# A nanobody at the surface of NTF2-related export protein

Our starting design was a nanobody set against the NTF2-related export protein from Neoptera. All structures and outcomes here were predicted computationally, not measured by experiment.

The target sequence: MSFYQMMRTQIDTACTTAEAFTKLYYESVDKKRHQMARLYMDNGLLVWNGNGANGKDDIQKFFQELPRTEHTLTTLDAQPIVDDAVATQLTFLIQVSGTVRLSGAPMKPFQQTFMITAQGDKWKIVSDCFRLQDGLF

The starting nanobody: QVQLVESGGGLVQSGDSLRLSCTASGRLSDLYFVGWYRQAPGKRRELVADIDWDGEAYYADSVKGRFTISRDNTKDTVYLQMNSLKPEDTAVYYCNAYSLSLLGDYWGKGTQVTVSS

Here is the predicted structure of the unmutated complex.
């Protein structure tokens, strides 16, 4: 298999995986919050609008305290990470943009970036950065 | 494609027990979450319990302490043990699973549980 054919295959896999993973992710955060921490690596990092949570226990507590959400996705981009630093695990960078309604608040635009890695036959979040785009001040 | 087949439903009296089974056509270990939902006539389908690939369980408040979800990966089956059944538990019970590799949610056909007073 040529380098080009291998890279094309990984790009296709990243796109397909990102579609499926984000469908699971946003369904979980909107409707099944008890599932959220299971989607992260044990030492996973969440930074939500500047608020950090490190590790499954802190991440679960964060989502338990977060107001109810309804996410609608507008864009989804994915690419494999091909650095030697991740050579032993298939790892994808995922960028999402869309809108979110928090309970009792107007709909707001957001961006979210995930780094997910294959651990056996499961994808898990290594790092997660979420930002509401209603002004940075 | 994943097929989910429920069994174990029936007609029982208040206070009785039932055990529901959900058997997956593929490997149960490949699924992220497997859960039981129920729908009574005229009501929305609601989550009863789910269990992840490591065996960690979640329960709705209305069934905590009475229902237990468990999994047996050697039989590709998830169980819902329902104790101290009440007439309010009467519903069609559905098995649901999410498969990332097959890109979607999968639902069984449901099994009827009827609890008479």
């Amino acid at each position: 298999m040529s380098f080009y054919q291998m890279m094309r295959t990984q790009i296709d896999t990243a796109c397909t995986t990102a579609e499926a993973f984000t469908k699971l992710y946003y369904e979980s955060v909107d409707k099944k919050r008890h599932q959220m921490a299971r989607l992260y690596m044990d030492n996973g990092l969440l930074v939500w609008n500047g608020n950090g949570a490190n590790g499954k226990d802190d991440i679960q507590k964060f989502f338990q305290e977060l107001p109810r959400t309804e996410h609608t996705l507008t864009t989804l981009d994915a690419q494999p990470i091909v650095d030697d630093a991740v050579a032993t695990q298939l790892t994808f960078l995922i960028q999402v943009s869309g809108t979110v309604r928090l309970s009792g608040a107007p709909m707001k635009p957001f961006q979210q970036t995930f780094m997910i890695t294959a651990q056996g036959d499961k994808w898990k979040i290594v790092s997660d950065c979420f930002r509401l785009q209603d002004g940075l001040f | 494609q994943v097929q989910l087949v429920e069994s174990g439903g029936g007609l029982v009296q208040s206070g009785d027990s039932l055990r529901l089974s959900c058997t997956a056509s593929g490997r149960l270990s490949d699924l992220y979450f497997v859960g039981w939902y129920r729908q009574a006539p005229g009501k929305r389908r609601e989550l009863v319990a789910d269990i992840d690939w490591d065996g960690e369980a979640y329960y709705a408040d209305s069934v905590k302490g009475r229902f237990t979800i468990s999994r047996d990966n050697t039989k590709d089956t998830v169980y819902l043990q329902m104790n101290s059944l009440k007439p309010e538990d009467t519903a069609v019970y559905y098995c649901n699973a999410y498969s990332l590799s097959l890109l979607g949610d999968y639902w069984g056909k449901g099994t009827q549980v009827t609890v008479s007073s």

Numbering runs sequentially along each chain, with no antibody scheme. The binder's CDR1 laid Tyr32 and Phe33 against the target's Leu24 and Leu39. Its acidic CDR2 gathered around the target's His34, Gln35 and Arg38, while CDR3 rested on the target helix carrying Ala20.

## The aromatic contacts and acidic CDR2

We began with Phe33→Arg, replacing a ring that lay against the target's Leu24, Gln35, Arg38 and Leu39. This design was expected to be a far weaker binder, and it had no reliable placement on the target. A positive charge probably suited neither the leucines nor the nearby arginine.

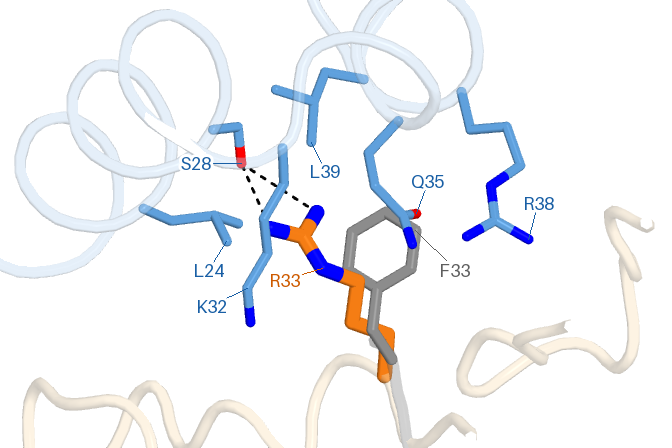
Phe33→Arg near the target's Leu24, Gln35, Arg38 and Leu39, with the old side chain gray, the new one orange and target residues blue. Each close-up shows one of several predicted models, with close polar atoms joined by dashes; the text goes by what most predictions agree on, which may be fewer bonds.

Asp52→Tyr/Asp54→Ser replaced two aspartates that formed salt bridges with the target's Arg38. A much weaker binder was predicted, with no dependable bound structure. Lost charge or added bulk could have been responsible, and we could not separate the mutations.

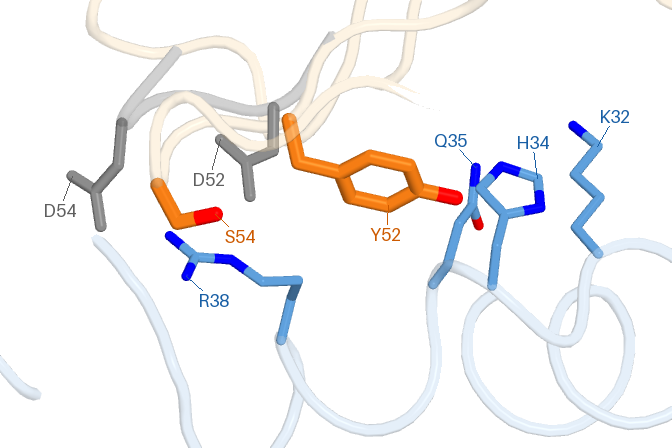
Asp52→Tyr/Asp54→Ser, laid onto the earlier design's pose, near the target's His34, Gln35 and Arg38.

Tyr98→Phe removed the hydroxyl from a ring that touched the target's Leu24 and hydrogen-bonded to the Ala20 backbone. The result was expected to be a stronger binder and became the best design so far. Phe98 met the target's Lys23 and Leu24, while the binder's Leu103 gained contact with Glu19 and a backbone hydrogen bond to Lys23. The loop may have settled differently against the helix.

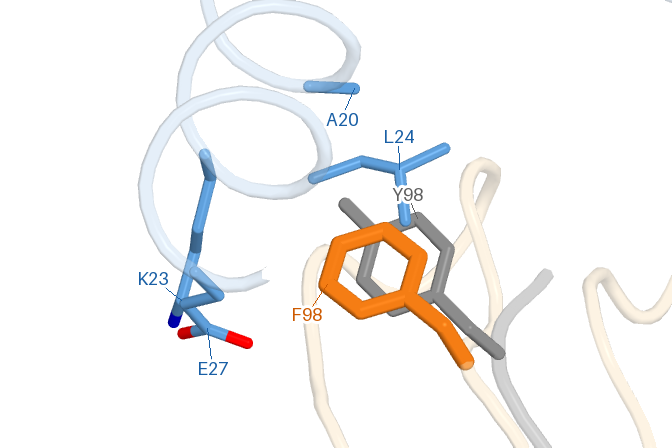
Tyr98→Phe beside the target's Ala20, Lys23 and Leu24.

With Phe98 in place came Asp50→Asn. The aspartate hydrogen-bonded to the target's His34 and Gln35 and now formed a salt bridge with Arg38. We obtained a far weaker predicted binder, whose position was uncertain. Since asparagine keeps the size but loses the charge, the charge probably mattered.

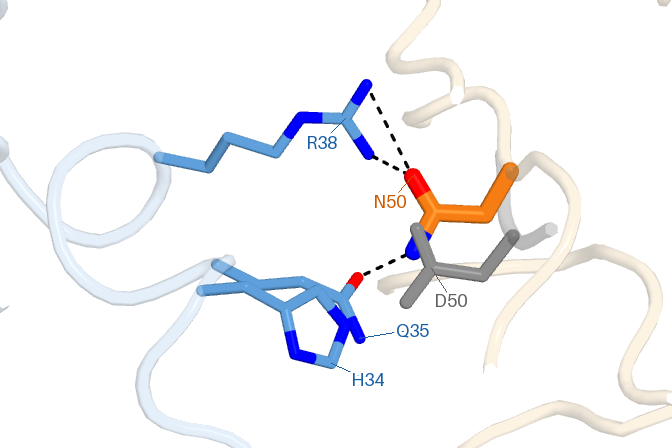
Asp50→Asn beside the target's His34, Gln35 and Arg38.

Ala57→Gln lengthened a residue that only grazed the target's Arg38. Predicted binding was about the same as for the best design so far, which we kept. Gln57 found no lasting partner, suggesting a peripheral position, and the binder's Leu103 lost its contact with the target's Glu19.

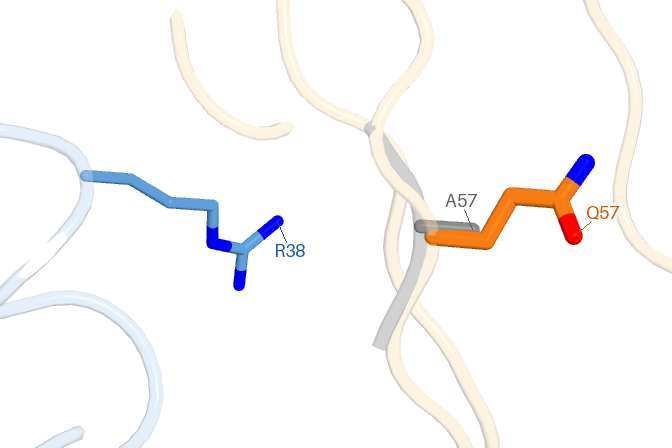
Ala57→Gln near the target's Arg38.

Asp50→Tyr/Asp52→Trp replaced both the aspartate linked to the target's His34, Gln35 and Arg38 and its neighbor resting against Arg38. This was expected to be a much weaker binder. No convincing complex emerged, perhaps because large neutral rings displaced small acids, though neither mutation could be blamed individually.

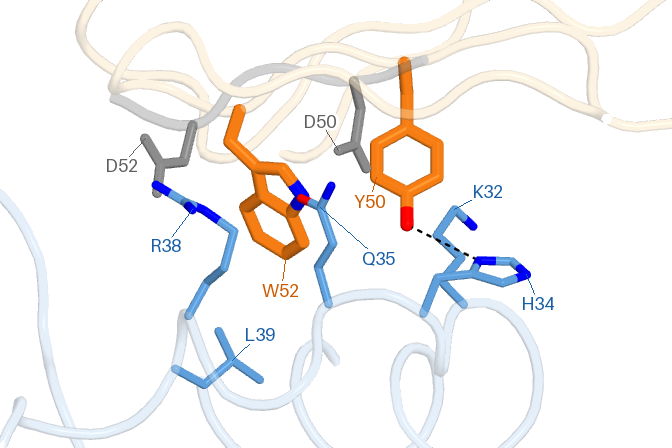
Asp50→Tyr/Asp52→Trp near the target's His34, Gln35 and Arg38.

Asp50→Leu put a hydrocarbon side chain into that same network with the target's His34, Gln35 and Arg38. The calculations predicted a far weaker binder and could not place it reliably. Leucine offers neither charge nor side-chain hydrogen bonds, which likely explained the loss.

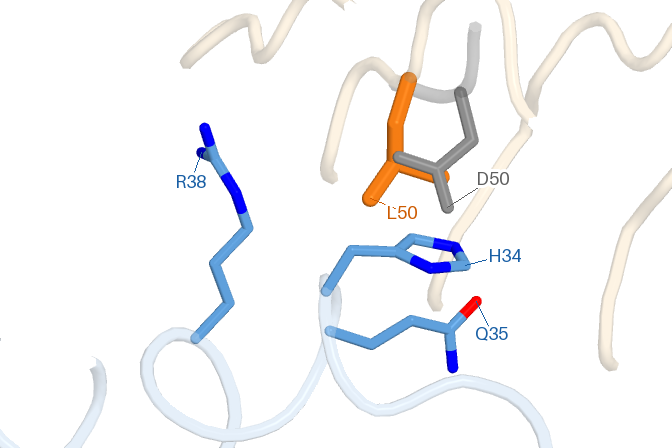
Asp50→Leu beside the target's His34, Gln35 and Arg38.

Tyr58→Pro removed a ring lying against the target's His34. The design was expected to be an equally strong binder, more or less, and was not carried forward. Pro58 touched the target's Arg38 instead, so the ring seemed dispensable.

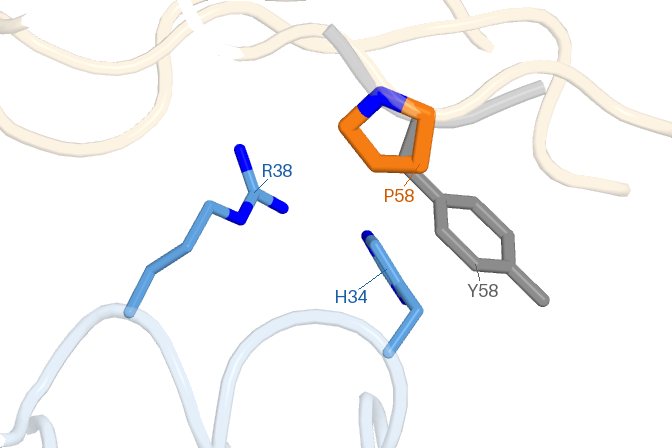
Tyr58→Pro near the target's His34 and Arg38.

## CDR3 and the charged surroundings

Leu103→Val shortened a side chain touching the target's Glu19 and Ala20, at a residue with a backbone hydrogen bond to Lys23. The prediction was for a stronger binder, making this the best design so far. Val103 kept only the Ala20 contact, while the binder's Leu100 gained contact with the target's Phe21. A smaller residue may have let its neighbor fit better.

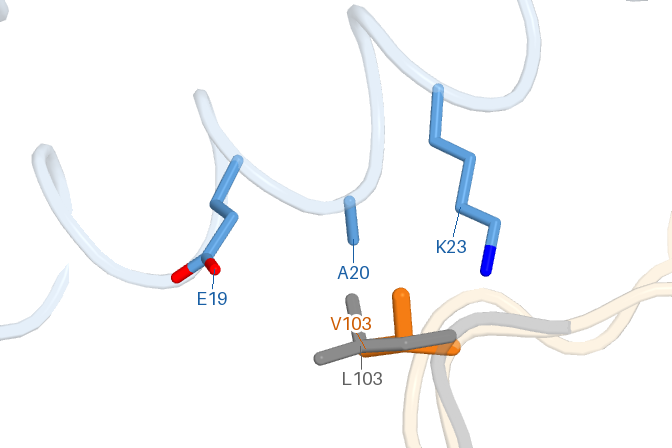
Leu103→Val beside the target's Glu19, Ala20 and Lys23.

On that design came Asp52→Asn/Asp105→Glu. Asp52 rested against the target's Arg38, and Asp105 formed a salt bridge with Lys32 near the like-charged Glu27. Together they gave a stronger predicted binder, and we kept both. Asn52 only brushed Arg38, and Glu105 retained the old partners. Elsewhere, the binder's Asp30 gained a salt bridge to the target's Lys122, Asp50 a backbone hydrogen bond with Arg38, and Trp53 a contact with Gln119. These adjustments may have helped, but neither mutation could take sole credit.

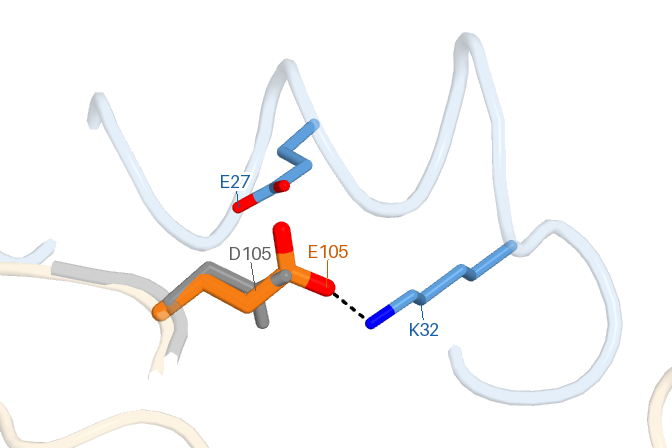
Asp105→Glu beside the target's Glu27 and Lys32.

## Around Phe33 and Asp50

Phe33→Tyr added a hydroxyl to the ring nestled among the target's Leu24, Gln35, Arg38 and Leu39. Against the best design so far, it was expected to be a far weaker binder. Tyr33 kept Leu24 and Gln35 but lost Arg38 and Leu39. Although the binder's Asn52 moved closer to Arg38, its Asp30 and Glu56 lost salt bridges, and Asp50 lost its backbone hydrogen bond. The site apparently had little room for a polar tip.

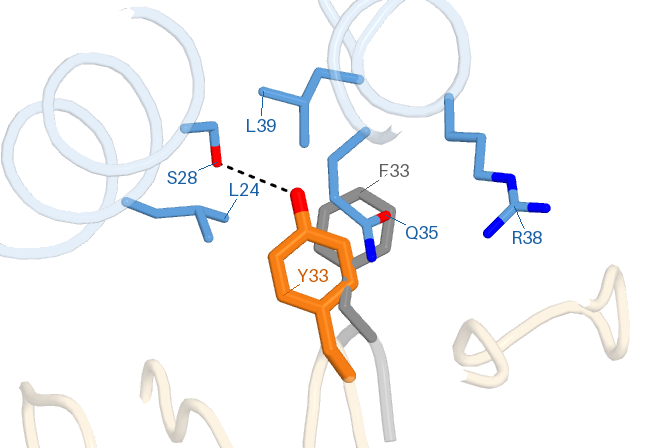
Phe33→Tyr among the target's Leu24, Gln35, Arg38 and Leu39.

Phe33→Arg then returned in this newer background, removing the same ring contacts. Once more the prediction was a much weaker binder without a trustworthy placement, consistent with a site that prefers a nonpolar ring.

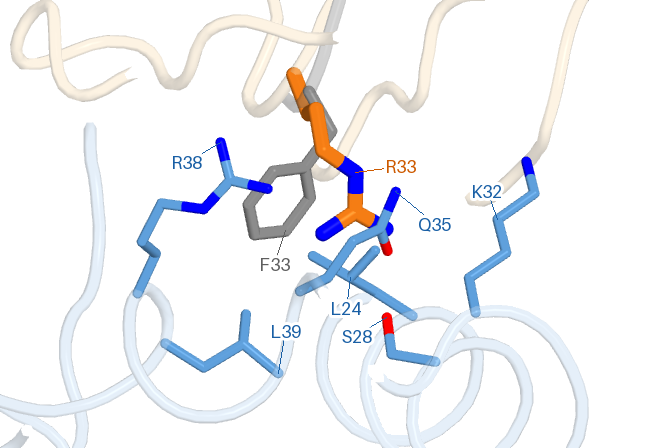
Phe33→Arg, laid onto the earlier design's pose, near the target's Leu24, Gln35, Arg38 and Leu39.

Asp50→Leu also returned, with the aspartate now holding the target's His34 and Gln35 and making both a salt bridge and a backbone hydrogen bond with Arg38. It too was expected to be a far weaker binder. Its bound position was unresolved, suggesting that the accumulated mutations could not make up for this acid.

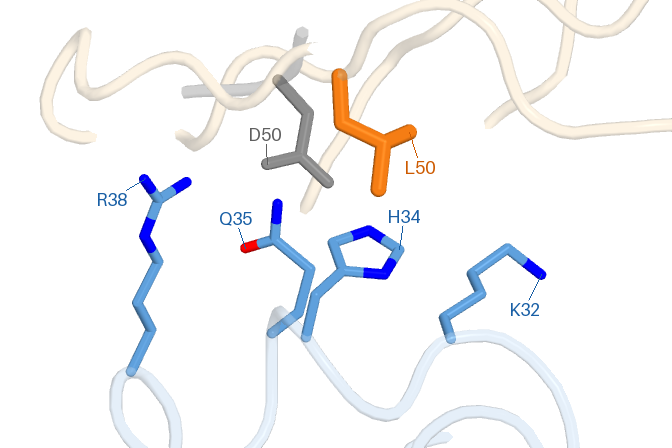
Asp50→Leu near the target's Lys32, His34, Gln35 and Arg38.

## The CDR3 helix contacts and outer CDR2

Phe98→Tyr restored the original residue where phenylalanine touched the target's Lys23 and Leu24. A comparable binder was predicted, so Phe98 stayed. Tyrosine kept Leu24 and recovered its hydrogen bond to the Ala20 backbone, while the binder's Arg27 gained a salt bridge to the target's Asp121. The earlier advantage of phenylalanine seemed to depend on the surrounding sequence.

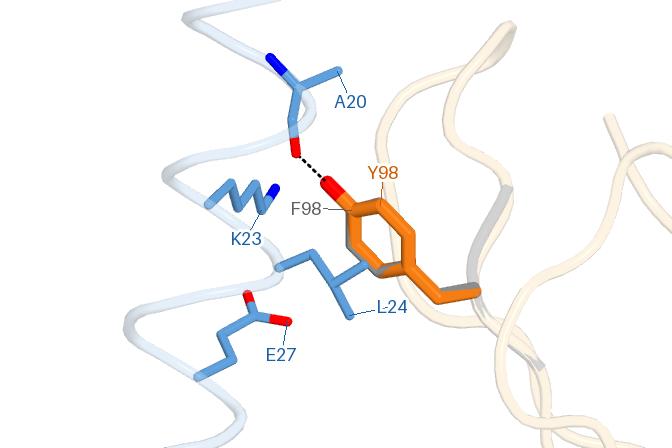
Phe98→Tyr beside the target's Ala20, Lys23 and Leu24.

Leu100→Phe enlarged a side chain resting on the target's Ala20 and Phe21. It was expected to be a similarly strong binder and was not adopted. The ring additionally reached the target's Thr17 and Trp123, and the binder's Val103 met Lys23. The binder's Asp30, however, left both the target's like-charged Asp121 and its salt bridge with Lys122, so gains and losses may have balanced.

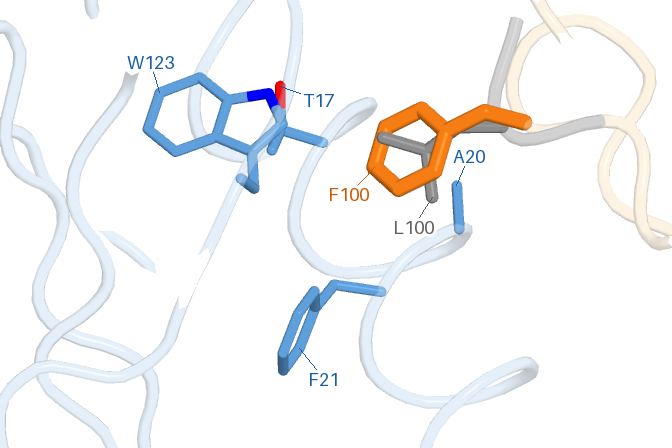
Leu100→Phe among the target's Thr17, Ala20, Phe21 and Trp123.

Asp54→Gln neutralized a residue that now formed a salt bridge with the target's Lys124. This design was expected to be a weaker binder and was set aside. Gln54 hydrogen-bonded to Gln119 and Lys124, but the binder's Asp30 lost Lys122, Phe33 lost Leu24, and Trp53 lost Gln119. Neutral hydrogen bonds seemed a poor exchange for the charge pair.

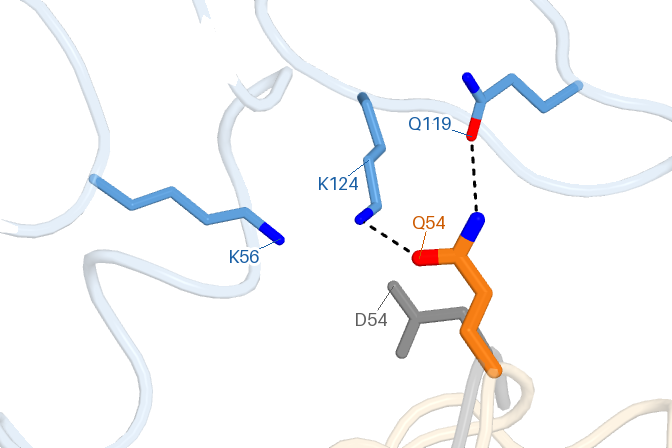
Asp54→Gln near the target's Lys56, Gln119 and Lys124.

Tyr58→Phe removed the hydroxyl from the ring against the target's His34. Predicted binding was essentially unchanged, and Tyr58 stayed. Phenylalanine kept the contact, suggesting that the hydroxyl contributed little.

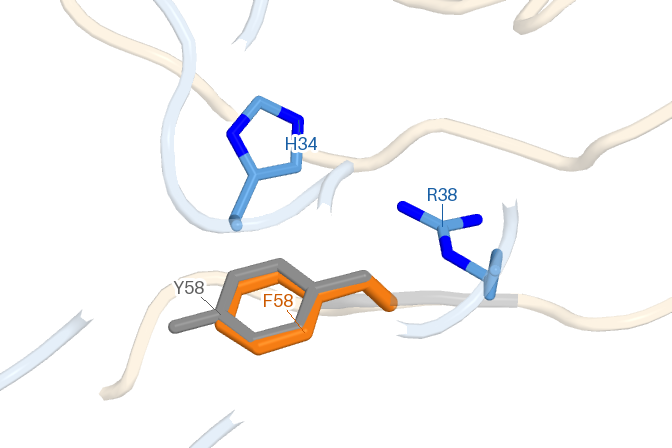
Tyr58→Phe near the target's His34 and Arg38.

## The whole interface

The best design overall carried Asp52→Asn/Tyr98→Phe/Leu103→Val/Asp105→Glu. It was expected to be a far stronger binder than the starting nanobody, and its interface was modelled with confidence.

Its sequence: QVQLVESGGGLVQSGDSLRLSCTASGRLSDLYFVGWYRQAPGKRRELVADINWDGEAYYADSVKGRFTISRDNTKDTVYLQMNSLKPEDTAVYYCNAFSLSLVGEYWGKGTQVTVSS

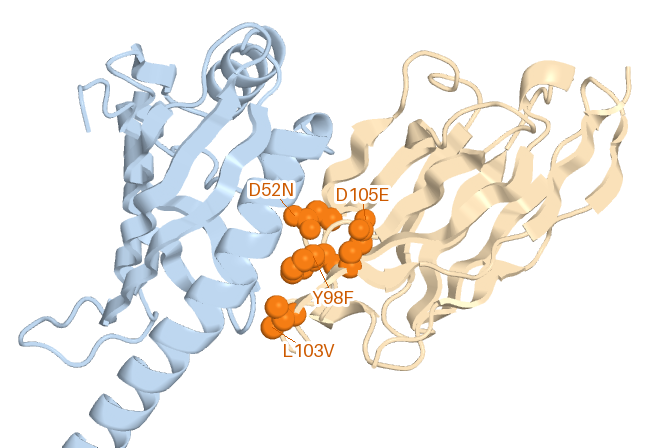
The final complex, with the target pale blue, the binder pale orange and side chains that differ from the start shown as orange spheres.

So what did this target want? Above all, the predictions favored a nonpolar phenylalanine at binder position 33, against the target's Leu24 and Leu39, and an aspartate at 50, facing His34, Gln35 and Arg38. They also favored an acid at binder position 54 near the target's Lys124, and supported Asn52 and Glu105 as a pair.

Along the target's Ala20 helix, they favored compact valine at binder position 103, and accepted phenylalanine or tyrosine at 98 and leucine or phenylalanine at 100. Binder positions 57 and 58 tolerated the changes tried. The things to avoid were a hydroxyl or positive charge at 33, loss of the acid at 50 or 54 and, less certainly, a bulky ring at 52.